# Side-chain changes in a minibinder against a retropepsin-like aspartic protease

The binder covers several strands and an adjoining loop of a retropepsin-like aspartic protease from Flavobacteriaceae. Its two helices, 66 residues including the tail that precedes them, lie across a surface of leucine, tyrosine and proline side chains, exposed backbone and scattered charges. All structures and binding outcomes here are computed, not measured.

Target sequence: MTKIKAFTLKVPHRINVLKTKCGVSDAVPLGGGSANPLVLKEYEAIWDTGATGTVITAKVAKELGLKPTGVVTSHHAGGSHRVNTYLVNIYLPNKINVVGVKVVEAILSGNTEMLIGMDIISLGDFAFTNFKGTSCFTFRIPSTKQIDYVQEDKIRVAKKNPVKSSYQRRGKGKGKGKGR

Starting binder: DDDSEDEDNYNFSKYMKEVAKEMLKELAKLIKKYIKKGLTGSKKYKNLVKQFKSLLKSFKEFLKKQ

Predicted complex (target, then binder):
């Protein structure tokens, strides 16, 4: 049975950046790899639905002693270039572990250490709401529910107007005094 | 509610310590297995020992943050 794990971050004001702590380690198999050390460190990650993949800086890769596992083409203003990839394990809040994540090296603005991208977000259920000025960010693995506000509206309207049209065809038009 | 304290920060540091501890336990079991098989000259054994030593340093760093 797959255990459902989730975390929630609530803030009593609106936020425009979704950040969490995460742990990162090299995903080299135990006893495998050519002399890679196994280092585990905490980083702050921005959650970014606009990123196709999860990203770390060169500084983070160096601190963890990571060796490249491949290269990919990165597109930016002025053209494209090849950047290193690494294989890591990512430890999210409330014991949510993501094993064997291919992360791409990038230059990030400010003090940003890493981005959590759609490769991770798509593994579960991701929601961000701002009801009454309280920002609530939550994530759950595995995915167990589809949220569809259009479908919610259809169900709400149908509950307001249940099978009343069949009653109206039989002469019970107004929906008042349902005689059941 | 000040009595609720900052559970998230405390829990995450504790979480990382437990992750490192569990990985050290797995490494120790594999190291013992290779010793019993007489495989201490193998590349895999040397890698296990290196991984154990570096992860122990990480674990000690999380202990300092407690």

Every change is made in the binder, on the best design so far.

## Ser54→Val

Ser54, in the second helix, rests against target Pro37 and hydrogen-bonds to the backbone of target Leu38. The variant is predicted to bind far less avidly than the starting design. Valine keeps the proline contact but has no hydroxyl, and the lost hydrogen bond probably explains the drop.

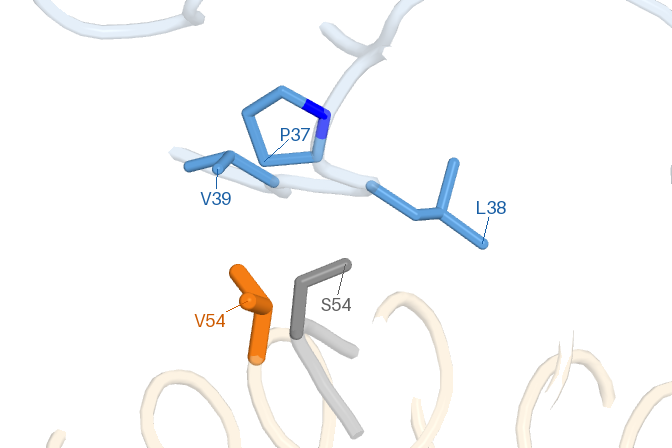
Ser54→Val beside target Pro37, Leu38 and Val39, with the old side chain gray, the new one orange and target residues blue. Dashes in these pictures mark polar contacts in a single prediction; the text counts only contacts that most of the models share.

## Leu30→Val + Ser58→Glu + Phe62→Tyr

Binder Leu30, in the first helix, touches the target's own Leu30. In the second helix, Ser58 and Phe62 contact target Leu40, the serine also bonding to its backbone. With these changes, we expect much looser binding. No reliable pose emerges, and the three effects cannot be separated.

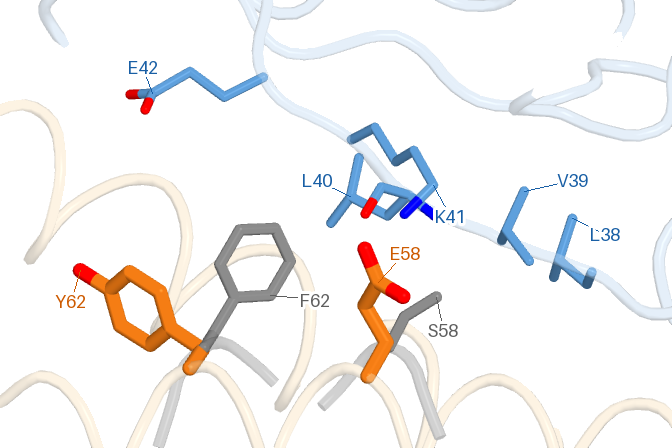
Ser58→Glu and Phe62→Tyr near target Leu38 to Glu42.

## Lys44→Leu + Gln51→Asp + Leu55→Ile

In the second helix, Lys44 grazes target Gly31, Gln51 bonds to the backbone of target Pro29 and Gly31, and Leu55 shares a backbone hydrogen bond with target Leu38. Modeling suggests that the binder loses much of its affinity. Its placement becomes uncertain, although the short, acidic Asp51 might be unable to reach glutamine's partners.

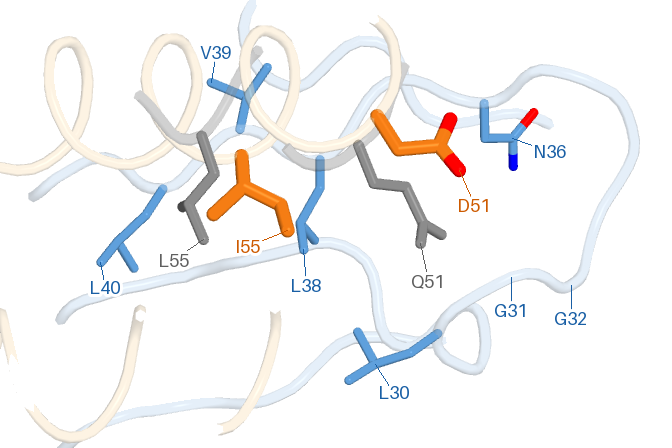
Gln51→Asp and Leu55→Ile, overlaid on the earlier pose, near target Leu30, Gly31 and Leu38.

## Met16→Asn

Met16, in the first helix, lies against target Gly23, Leu40 and Tyr91. The change appears highly unfavorable to predicted binding. The model finds no dependable pose, probably because a short, polar amide cannot cover this largely nonpolar patch.

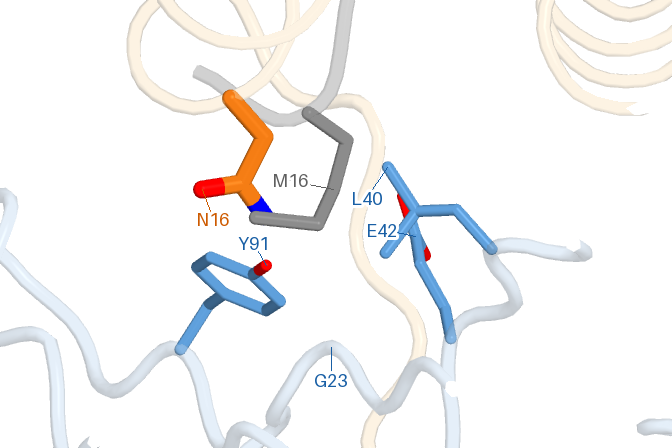
Met16→Asn, overlaid on the earlier pose, near target Gly23, Leu40 and Tyr91.

## Gln51→Arg

Besides its backbone partners, Gln51 touches target Leu30 and Leu38. The variant is predicted to bind more avidly and becomes the best design so far. Arginine forms a salt bridge with target Asp26, bonds to the backbone of target Asn36 and lies along target Val28, Ser34 and Leu38. Its length and positive charge seem to suit a loop offering both a carboxylate and backbone acceptors.

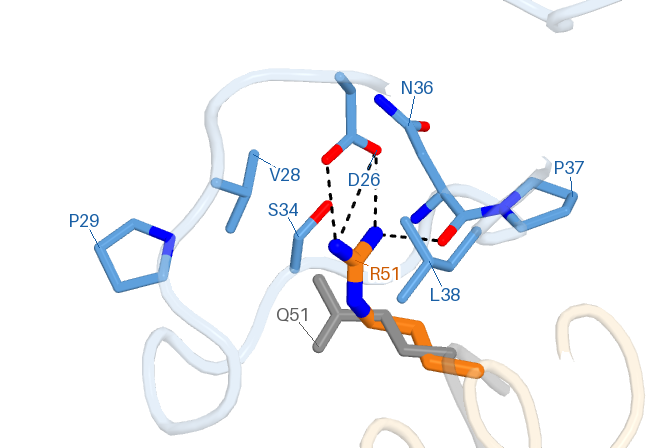
Gln51→Arg among target Asp26, Val28, Ser34, Asn36 and Leu38.

## Leu27→Phe + Asn47→Ala + Leu55→Ala

Leu27, in the first helix, touches target Leu30. Asn47, in the second, bonds to the backbone of target Gly33, while Leu55 sits against target Leu38. Here we expect much looser binding. The pose shifts: Phe27 adds contact with target Leu38, but Ala47 lets go of the loop and Ala55 lacks leucine's backbone bond. Either loss could contribute.

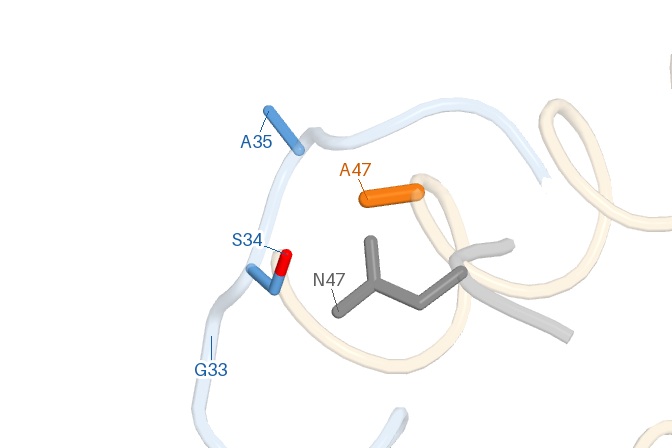
Asn47→Ala beside target Gly33, Ser34 and Ala35.

## Glu7→Tyr

Glu7, in the N-terminal tail, has no lasting contact with the target. Modeling suggests that affinity is about unchanged, and the change is not kept. Tyrosine nestles against target Leu9, Thr20 and Pro93 and bonds to the backbone of target Lys21, while the tail pairs with target Ile4, Ala6 and Thr8. Why these additions bring no gain is unclear.

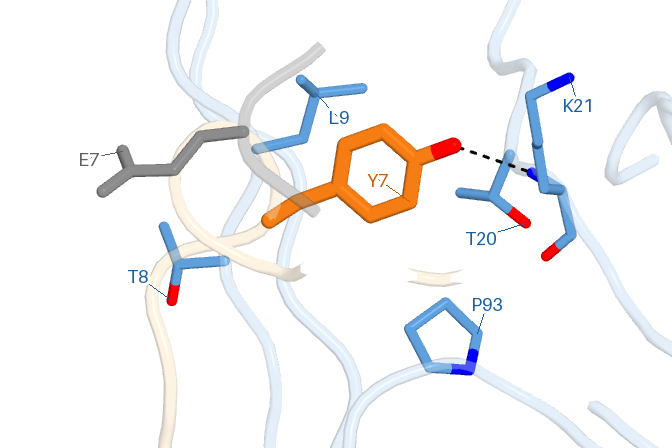
Glu7→Tyr, with the old binder overlaid on the new pose, near target Thr8, Leu9, Thr20, Lys21 and Pro93.

## Tyr15→Trp + Ala20→Val + Asn47→Glu

In the first helix, Tyr15 contacts target Tyr91 and Lys95 and bonds to target Asn97, and Ala20 just reaches target Leu40. Asn47 holds the loop at target Gly33. The combination appears very unfavorable to predicted binding. The pose is unresolved; losing tyrosine's hydroxyl or asparagine's hydrogen-bond donor could matter, but neither is isolated.

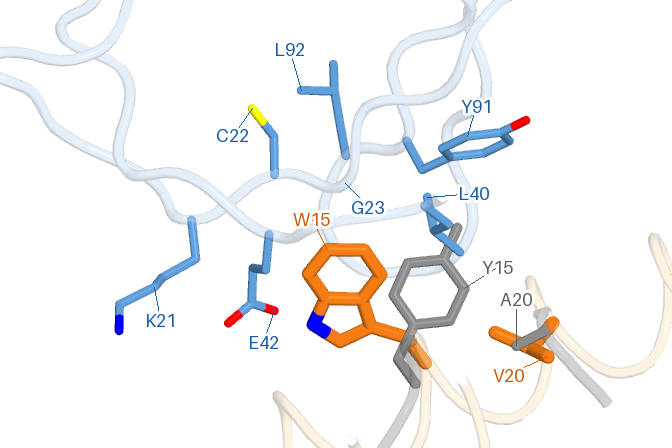
Tyr15→Trp and Ala20→Val near target Gly23, Leu40 and Tyr91.

## Ser4→Gly + Glu7→Tyr + Ala20→Phe

Neither Ser4 nor Glu7 in the tail holds the target steadily, and Ala20 only skims target Leu40. The variant is predicted to bind more avidly, and all three changes are carried forward. Tyr7 docks as before, Gly4 brushes target Ala6 and Asn94, and Phe20 covers target Leu40. Since Tyr7 alone makes little difference, the gain presumably needs the phenyl ring, the flexible glycine or both.

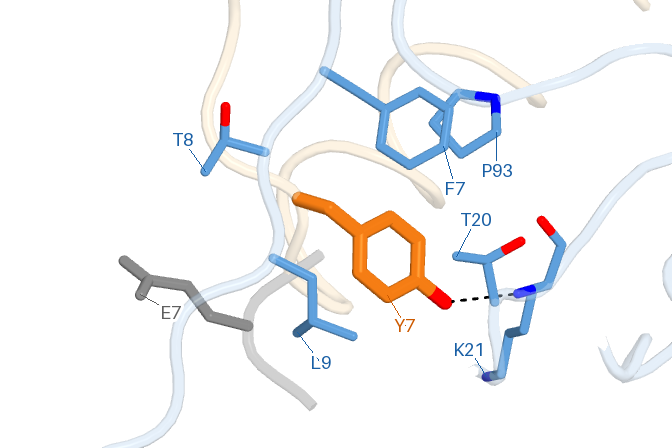
Glu7→Tyr, with the old binder overlaid on the new pose, near target Phe7 to Leu9, Thr20, Lys21 and Pro93.

## Leu55→Met

Leu55 meets target Leu38 through both packing and a backbone hydrogen bond. With methionine, we expect looser binding. The longer side chain also reaches target Val39 and Leu40, but the backbone bond disappears, as do those from binder Asp3. Leucine may seat the helix better.

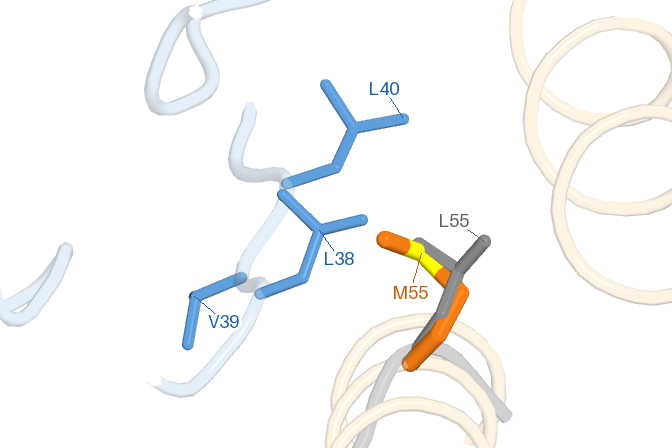
Leu55→Met beside target Leu38, Val39 and Leu40.

## Glu5→Asp + Tyr15→Gln + Arg51→Leu

Glu5 pairs through its backbone with target Ala6 and Thr8, Tyr15 lies on target Tyr91, and Arg51 bridges to target Asp26. Modeling suggests that the binder loses affinity. Asp5 preserves the pairing, and Gln15 trades the aromatic contact for backbone bonds to target Leu92, Asn94 and Lys95. Leu51 keeps only nonpolar contacts, making the missing salt bridge one plausible cause.

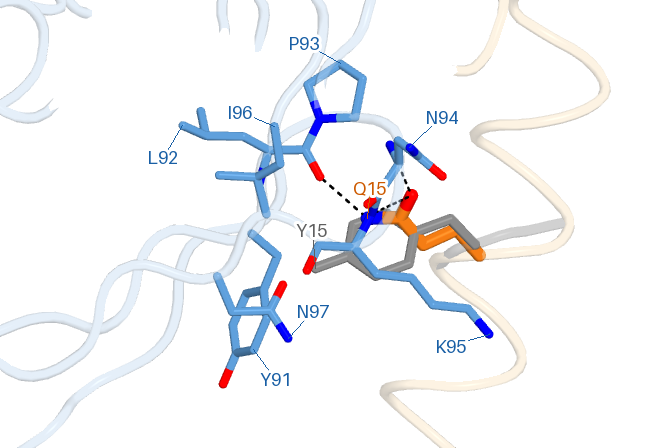
Tyr15→Gln beside target Tyr91 to Asn97.

## Val19→Ile

Val19, in the first helix, rests on target Tyr91. The change seems inconsequential for predicted binding and is not adopted. Isoleucine touches the same ring, suggesting room for an extra methyl group but little use for it.

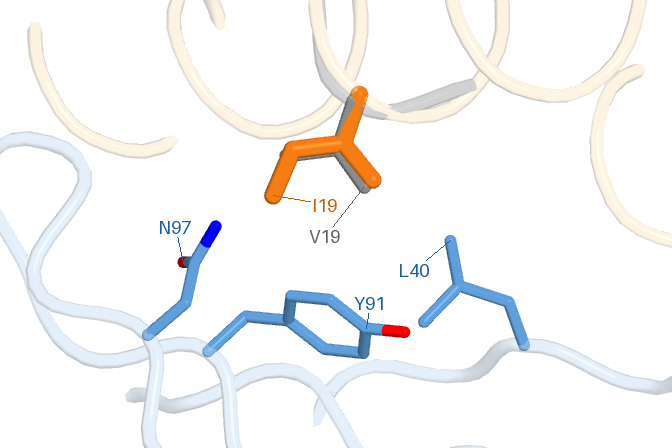
Val19→Ile near target Leu40, Tyr91 and Asn97.

## Leu27→Met + Arg51→Leu + Leu55→Met

Leu27 contacts target Leu30, Arg51 pairs with target Asp26, and Leu55 holds target Leu38. The variant is predicted to bind far less avidly than the best design so far. The salt bridge and the backbone bond at position 55 vanish, and binder residues 23, 26 and 27 leave target Leu30. Met55 is unfavorable alone, and the other changes probably deepen the loss.

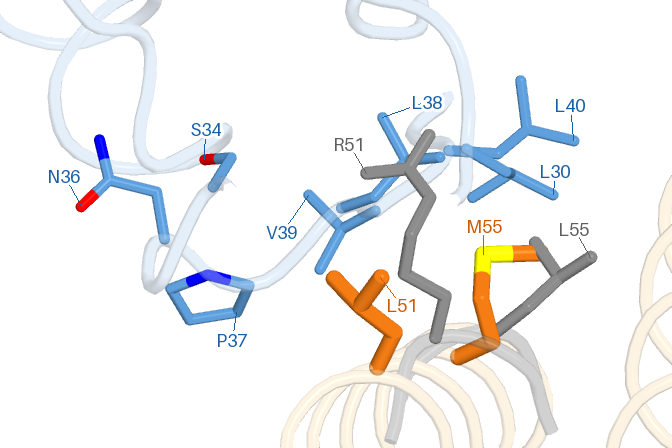
Arg51→Leu and Leu55→Met near target Leu30 and Pro37 to Leu40.

## Leu27→Arg

Leu27 belongs to a cluster of binder side chains around target Leu30. With arginine, we expect looser binding. It touches target Leu30 and Leu38 but gains no salt bridge, so its charge may be poorly accommodated. Binder Asp3 also loses its backbone bonds, a distant effect without an evident cause.

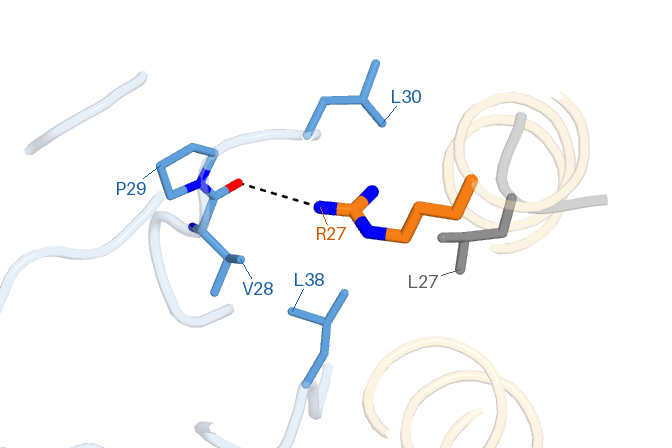
Leu27→Arg near target Val28, Pro29, Leu30 and Leu38.

## Phe20→Thr

Phe20 covers target Leu40. Modeling suggests that the binder loses affinity upon this change. Threonine scarcely reaches the leucine, and binder Met16 loses contact with target Gly23. Like the original alanine, it is probably too small, which supports a role for Phe20 in the earlier gain.

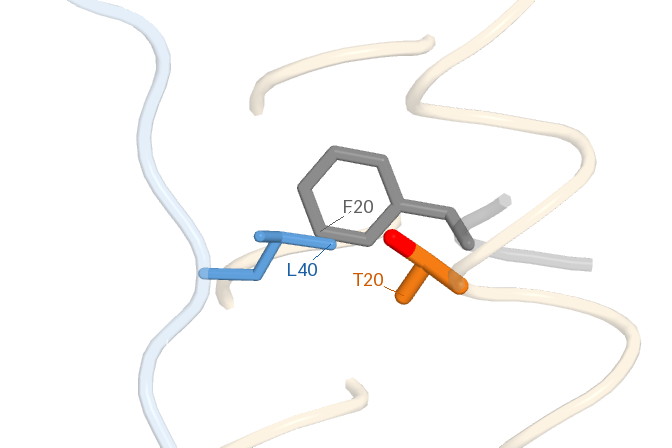
Phe20→Thr beside target Leu40.

## What the target wants from a binder

The best design overall carries Ser4→Gly + Glu7→Tyr + Ala20→Phe + Gln51→Arg. It is predicted to bind far better than the starting design, with a confidently modeled interface.

Final binder: DDDGEDYDNYNFSKYMKEVFKEMLKELAKLIKKYIKKGLTGSKKYKNLVKRFKSLLKSFKEFLKKQ

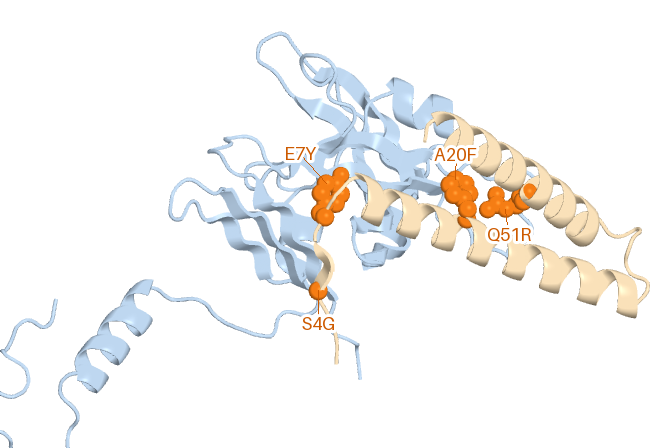
The final complex, with the target pale blue, the binder pale orange and side chains that differ from the start as orange spheres.

Along the first helix, the predictions favor substantial nonpolar side chains: Met16 and Phe20 over target Leu40, and Leu27 against target Leu30. Valine or isoleucine serves at position 19. Phe12 and Tyr15 also line the interface, though neither is tested alone.

Along the second helix, they favor specific polar contacts: Arg51 reaching target Asp26, and Ser54's small hydroxyl and Leu55's backbone engaging target Leu38. Asn47 and Ser58 also bond to target backbone, but are changed only in combinations.

They disfavor small polar residues at positions 16 and 20, arginine at 27, valine in place of the hydroxyl at 54, and methionine at 55. Added contacts, as with Tyr7 alone or Met55, do not necessarily improve predicted binding.